Q: How can a small protein grip a stretch of beta sheet where greasy side chains, polar groups and charges lie side by side? That is the problem this site on a DUF1425 domain-containing protein poses for a 67-residue minibinder.

The target: MQFQKAAALFLLLIALAGCRSRYIATTITNDTASPVSVVQVDYPSASFGTQSLAPGQTFSYRFKIQGSGLVKMTWLTADRKEMHANGPTLSEGQEGQLAIHLRANADPTFAFTSINGR

The starting binder: SILEVAKALLEEVRKENPNMMNPKIVIYRSDKPGYYSVVIFYLDPDDGGSKTARFEIPESEVEEVNQ

Predicted complex (target, then binder):
């Protein structure tokens, strides 16, 4: 009787862990000394962004990817120059973390870490 | 004017997103010569997300609309 209840509880806990939504958790950090603005990230099914990102500030967003394609980013520098960068190619149903760092005098870094079956 | 074009674009985005909240419009000159960038930021109440819509508008079309 206790083993049956424990097994049922254990199976329920496994099912709950396995039913997690498949999100890509994204952070955008401005590692420069100047503010940036009109920050937009495009992924295959939609786009998201923020009007401003102060030095050292991090913006966070979660999305589900539908379709496959390249991640793209656009932002304005403090002197209103439009900047573009290409990130990773993502595939439908991917889950993980995408860390984006804006850098002074260099292209942004895009680091995607996939999370499988957790 | 580009402001009139931007307002029209916002209304088009609103037709596709009738429950949008807190829309904001940013206009600047695109790095593509002869174009404006019009970027609309809004909140989608259905998923709580910060959404964007971006349009690249030729300066020639703005002048034609104003005349």
């Amino acid at each position: 009787m206790q083993f049956q209840k424990a097994a049922a509880l254990f199976l329920l806990l496994i099912a709950l862990a396995g039913c997690r939504s498949r999100y890509i958790a994204t952070t955008i950090t401005n590692d420069t000394a100047s503010p940036v603005s009109v920050v937009q990230v495009d992924y295959p099914s939609a786009s998201f962004g923020t009007q401003s990102l102060a030095p050292g500030q991090t913006f966070s967003y979660r999305f589900k990817i539908q379709g496959s394609g390249l991640v793209k980013m656009t932002w304005l520098t403090a002197d209103r120059k439009e900047m573009h960068a290409n990130g990773p190619t993502l595939s439908e149903g991917q889950e993980g973390q995408l860390a984006i760092h804006l850098r002074a005098n260099a292209d942004p870094t895009f680091a995607f870490t996939s999370i499988n079956g957790r | 004017s580009i402001l009139e074009v931007a307002k029209a674009l916002l209304e088009e985005v609103r037709k596709e997103n009738p429950n949008m909240m807190n829309p904001k419009i940013v206009i600047y000159r695109s790095d593509k010569p002869g174009y404006y960038s019009v970027v609309i930021f809004y909140l989608d109440p259905d998923d709580g997300g910060s959404k964007t819509a971006r349009f690249e508008i030729p300066e020639s079309e703005v002048e034609e609309v104003n005349q």

A: It has to cover nonpolar surface while finding partners for the polar groups it buries. All structures and binding outcomes here are computed predictions, not measurements.

Q: What do L3->E in the binder's first helix and D31->S in a loop do?

A: This mutant is predicted to bind far better and becomes the incumbent, the design that further mutations build on. Position 3 has no stable target contact either way. Binder D31 puts a negative charge beside target E82, whereas serine hydrogen-bonds to that acid and keeps the bond to target H84. Binder S50 also gains backbone pairing with target G49, though binder T52 loses side-chain hydrogen bonds. Relief of repulsion is a likely cause, but neither mutation is tested alone.

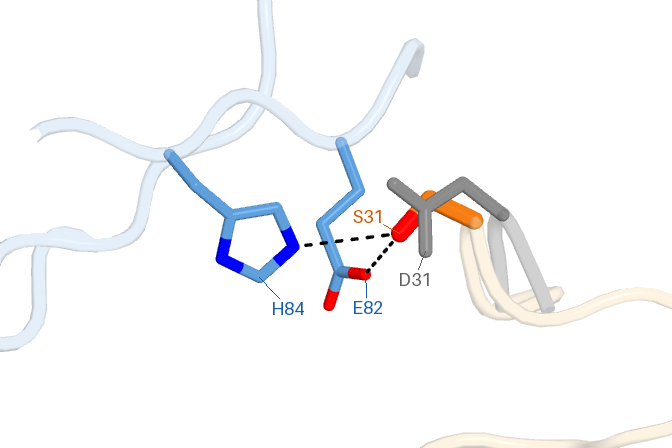
D31->S beside target E82 and H84, with the old side chain gray, the new one orange and target residues blue. Only one of the repeated predictions is pictured each time, with dashes for its possible hydrogen bonds; only those that persist from model to model count as bonds in the text.

Q: What about I27->Q, V39->L, G49->A and K51->F, across the binder's three strands?

A: Predicted binding is much weaker. The binder sits differently, and position 27 loses its backbone hydrogen bond to target R80, while position 39 leaves target V38 and Q40. Binder A49 only grazes target T50, and F51 settling against target F59 apparently cannot compensate.

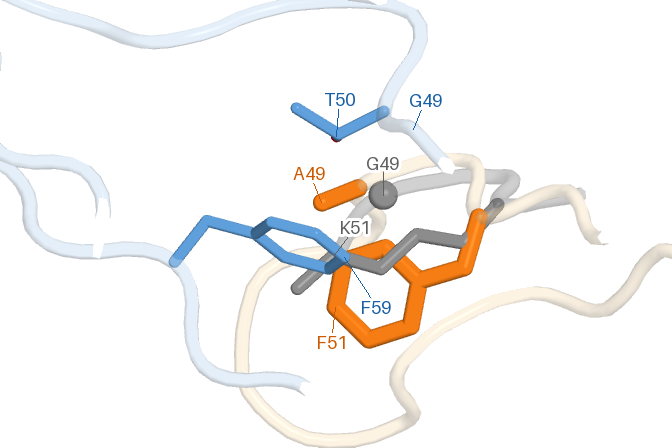
K51->F and G49->A with target G49, T50 and F59, the incumbent overlaid on the mutant's pose.

Q: And the strand mutations K24->S, S37->K, F41->Y and K51->Y?

A: The mutant is predicted to bind far worse, with no reliable placement on the target. In the incumbent, K24 rests on target Q51, S37 hydrogen-bonds to target E82, and F41 covers target V38, G49, T50 and Q51. Tyrosine's extra hydroxyl may fit that patch poorly, though any of these mutations could contribute.

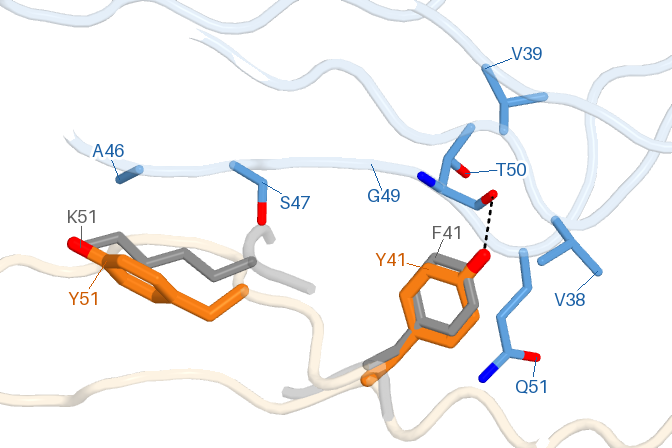
F41->Y and K51->Y near target V38, S47, G49, T50 and Q51.

Q: How do K24->Q, I27->E, S30->K and F41->Q fare?

A: Much weaker binding is predicted. The binder shifts, and none of the new residues holds a lasting contact. Trading the F41 ring for a polar amide plausibly removes useful nonpolar packing, but the contacts with target Q51 and R80 made by binder K24 and I27 vanish too.

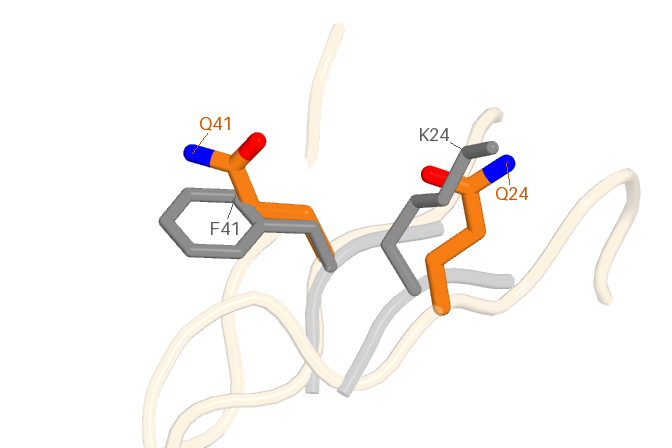
F41->Q and K24->Q, with the incumbent overlaid on the mutant's pose.

Q: What of E16->K and E64->L in the helices, with S37->A and L43->I in the second strand?

A: This one is predicted to bind better, and all four mutations carry forward in the new incumbent. Alanine gives up serine's hydrogen bond to target E82, but binder S30 gains one. Binder V26 and K51 now lie against target V38 and Y61, respectively, while binder R54 loses a salt bridge to target D42. The other mutated positions make no steady contact, so the source of the gain is unclear.

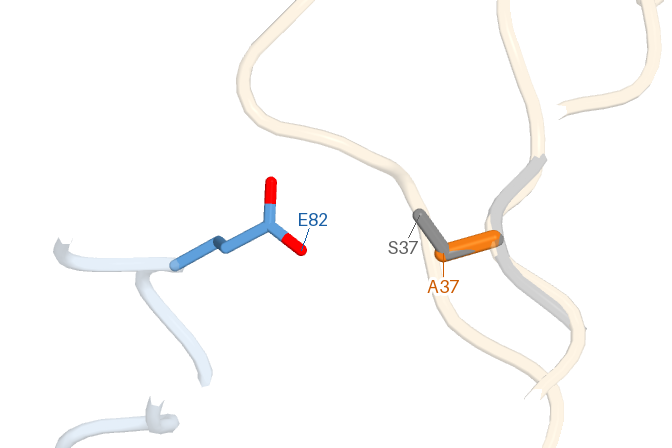
S37->A beside target E82.

Q: Do the loop mutations M20->L and N22->D matter?

A: Predicted binding is about the same, so the incumbent stays. Neither position engages the target consistently, before or after.

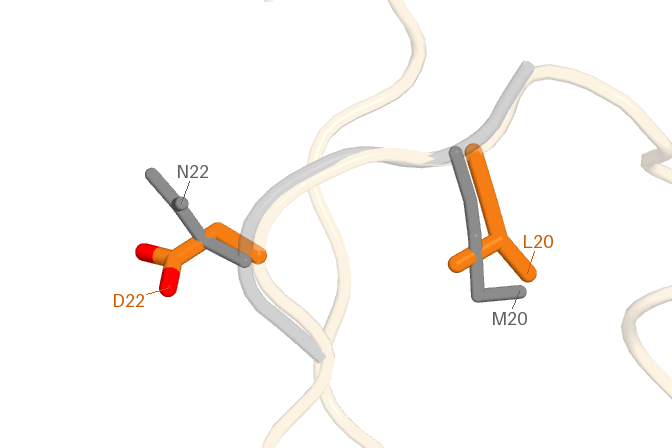
M20->L and N22->D on the binder.

Q: What happens with D47->P in a loop, plus S50->P, K51->L and R54->V in the third strand?

A: The mutant is predicted to bind much more weakly, and its position is uncertain. Proline lacks the backbone NH used in strand pairing, so it may disrupt the link from binder S50 to target G49. Valine cannot reproduce R54's hydrogen bond to target Q40 or its salt bridge to target E82.

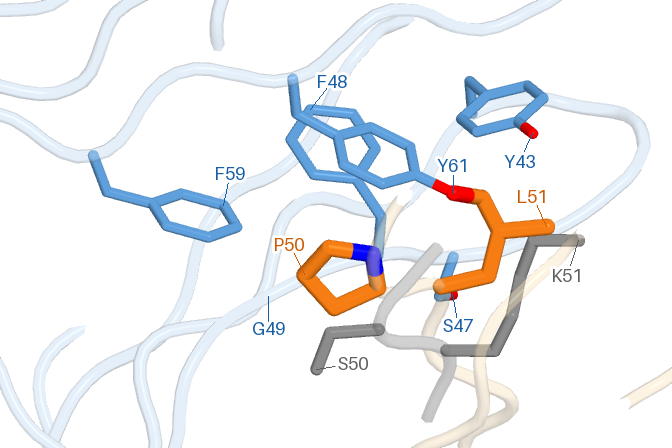
S50->P and K51->L near target F48, G49, F59 and Y61.

Q: And K24->V with F41->Y?

A: Binding is predicted to be far worse, and no convincing complex emerges. Both original residues touch target Q51, so a shorter side chain and an added hydroxyl may disturb the same patch. Tyrosine again comes with a change at position 24, so their effects remain entangled.

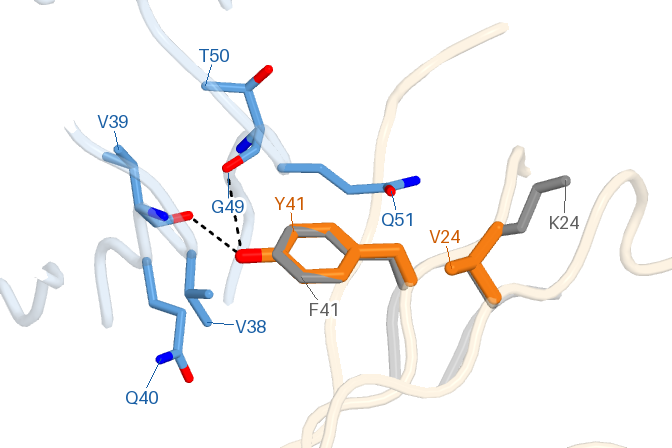
F41->Y and K24->V near target V38, G49, T50 and Q51.

Q: How about the strand mutations Y28->M and S50->M?

A: The pair is predicted to bind far more weakly, with no dependable pose. Binder Y28 lies against target V38, L76 and E82 and hydrogen-bonds to Q40 and E82. Methionine offers nonpolar bulk without the ring or hydroxyl, probably a poor match for this mixed surface. Replacing S50 may add to the cost.

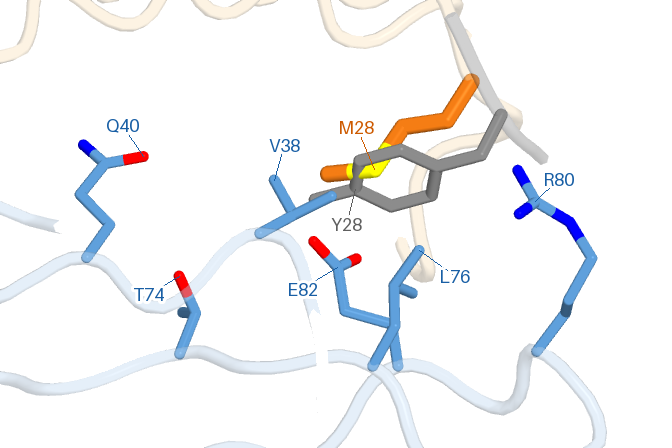
Y28->M among target V38, Q40, L76 and E82.

Q: What follows from V26->K, S30->D, S50->N and K51->E?

A: Far worse predicted binding, without a clear docking position. Lysine brings charge to where binder V26 meets nonpolar target V38, and aspartate puts an acid where S30 bonds to target E82. Either could be costly, as could disturbing K51's contact with target Y61.

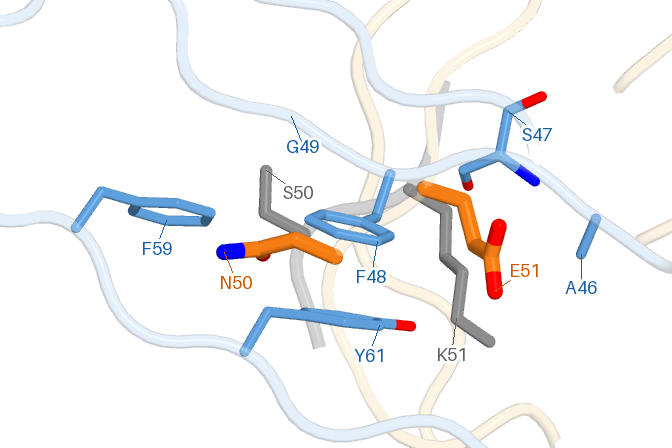
S50->N and K51->E near target G49, F59 and Y61, the mutant overlaid on the incumbent's pose.

Q: What about S31->E and S50->F?

A: This mutant is predicted to bind much worse. Binder E31 still bonds to target H84, but loses serine's side-chain hydrogen bond to target E82 and may repel that acid. Binder F50 keeps the backbone pairing and reaches target F59, yet binder V26 and K51 lose their packing, and R54 its bond to target Q40. A new aromatic contact need not offset losses elsewhere.

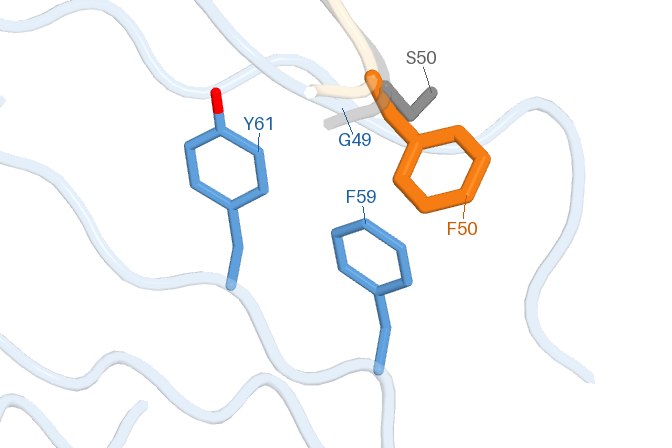
S50->F beside target G49, F59 and Y61.

Q: And S31->L, D47->P, K51->I and R54->Y?

A: The prediction is much weaker binding, with no trustworthy pose. Leucine cannot make S31's side-chain hydrogen bonds, and tyrosine lacks R54's charge, which plausibly leaves target E82 short of partners.

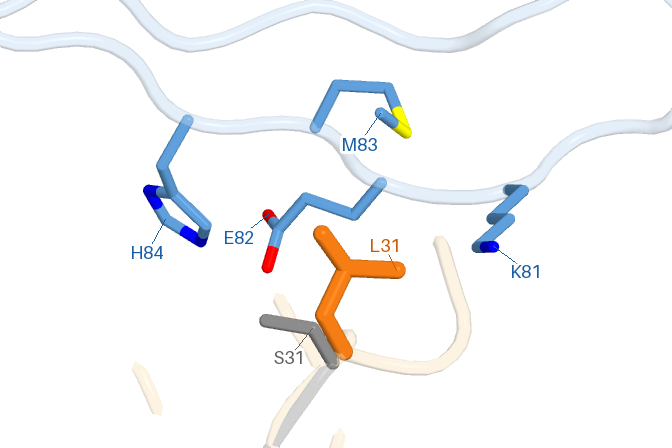
S31->L near target E82 and H84, the mutant overlaid on the incumbent's pose.

Q: How do S31->T, A37->S, V39->I and S50->D compare?

A: Together they are predicted to bind far worse, and the complex is unresolved. Serine at 37 is compatible with the earlier interface, so suspicion falls more on the others. Extra bulk at binder 31 and 39 may crowd target E82 and V38, while aspartate brings charge near the pairing with target G49.

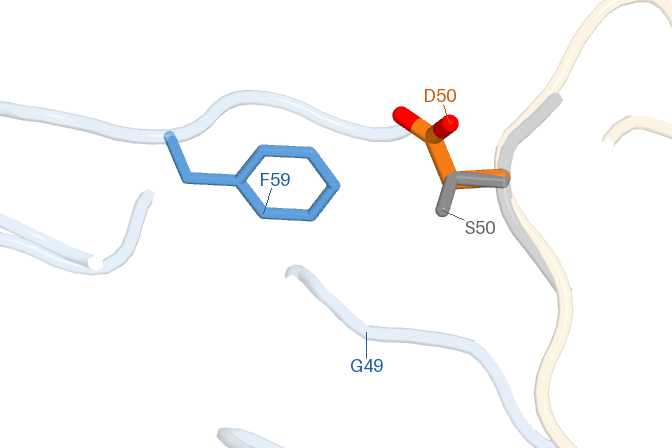
S50->D beside target G49 and F59.

Q: What do S30->I and F41->T do?

A: They greatly weaken predicted binding, leaving no credible placement. Isoleucine removes a hydroxyl that bonds to target E82, and threonine is probably too small to span the patch under binder F41.

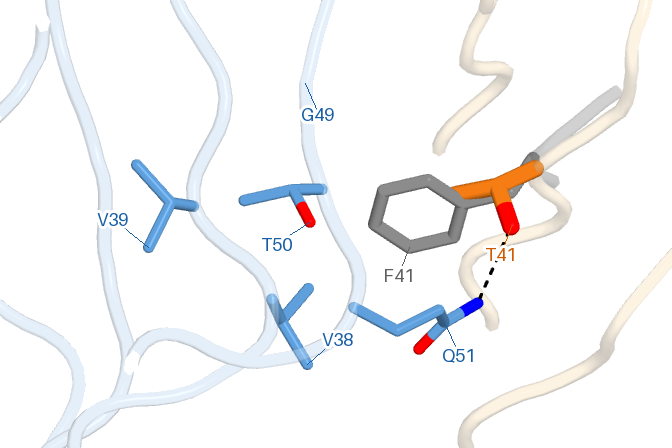
F41->T near target V38, G49, T50 and Q51.

Q: And A37->M with F41->N?

A: This mutant is predicted to bind far more weakly. In its altered pose, binder N41 has no persistent contact and M37 merely brushes target Y61. Losing the ring, adding bulk near target E82, or both could explain the move.

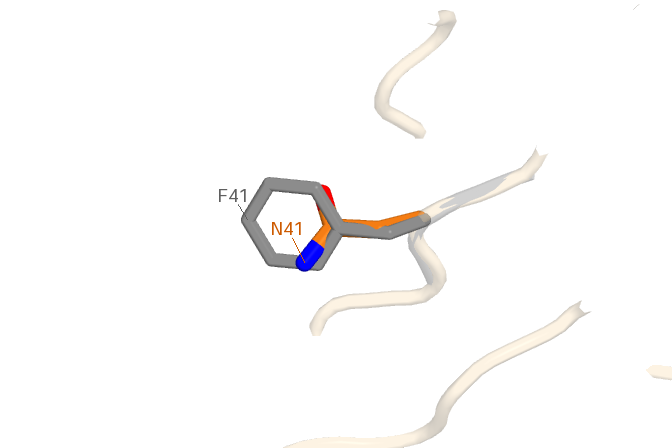
F41->N, with the incumbent overlaid on the mutant's pose.

Q: What about V26->L with F41->N?

A: Predicted binding is far worse, with no well-defined complex. Both original side chains lean on target V38, and a slightly larger leucine seemingly cannot make up for the missing ring.

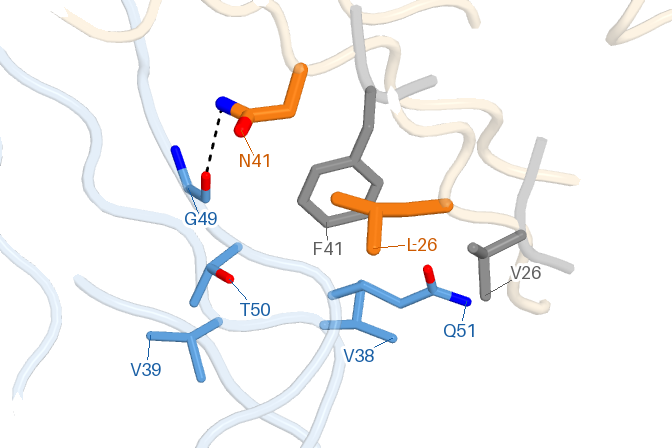
F41->N and V26->L near target V38, G49, T50 and Q51.

Q: Which design is best overall?

A: The incumbent carrying L3->E, E16->K, D31->S, S37->A, L43->I and E64->L. It is predicted to bind far more tightly than the start, with a confidently modelled interface.

Its sequence: SIEEVAKALLEEVRKKNPNMMNPKIVIYRSSKPGYYAVVIFYIDPDDGGSKTARFEIPESEVELVNQ

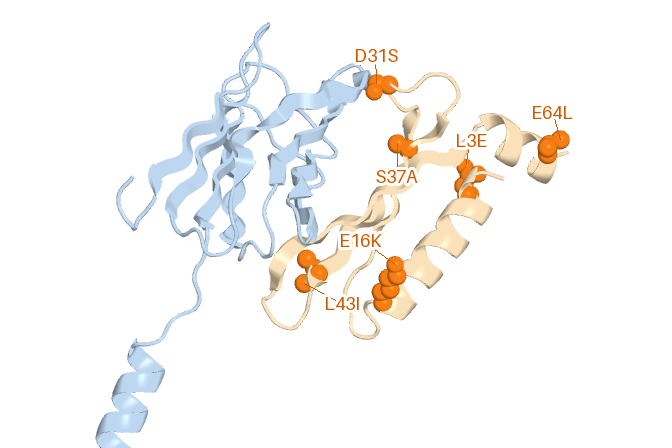
The final complex, with the target pale blue, the binder pale orange and side chains that differ from the start as orange spheres.

Q: So what does this target want from a binder?

A: The predictions favor nonpolar cover around target V38, from phenylalanine at binder 41 and valines at 26 and 39, with tyrosine at 28 both packing and hydrogen-bonding. Around target E82 they favor small hydroxyl side chains at binder 30 and 31, and arginine at 54 for a salt bridge. Binder S50 and T52 pair with the target's backbone, while K24 and K51 rest on target Q51 and Y61.

Because the mutations come in groups, the cautions are inferences. Avoid acids or bulky side chains at binder 30 and 31, polar replacements for F41, and proline, charge or extra bulk at 50.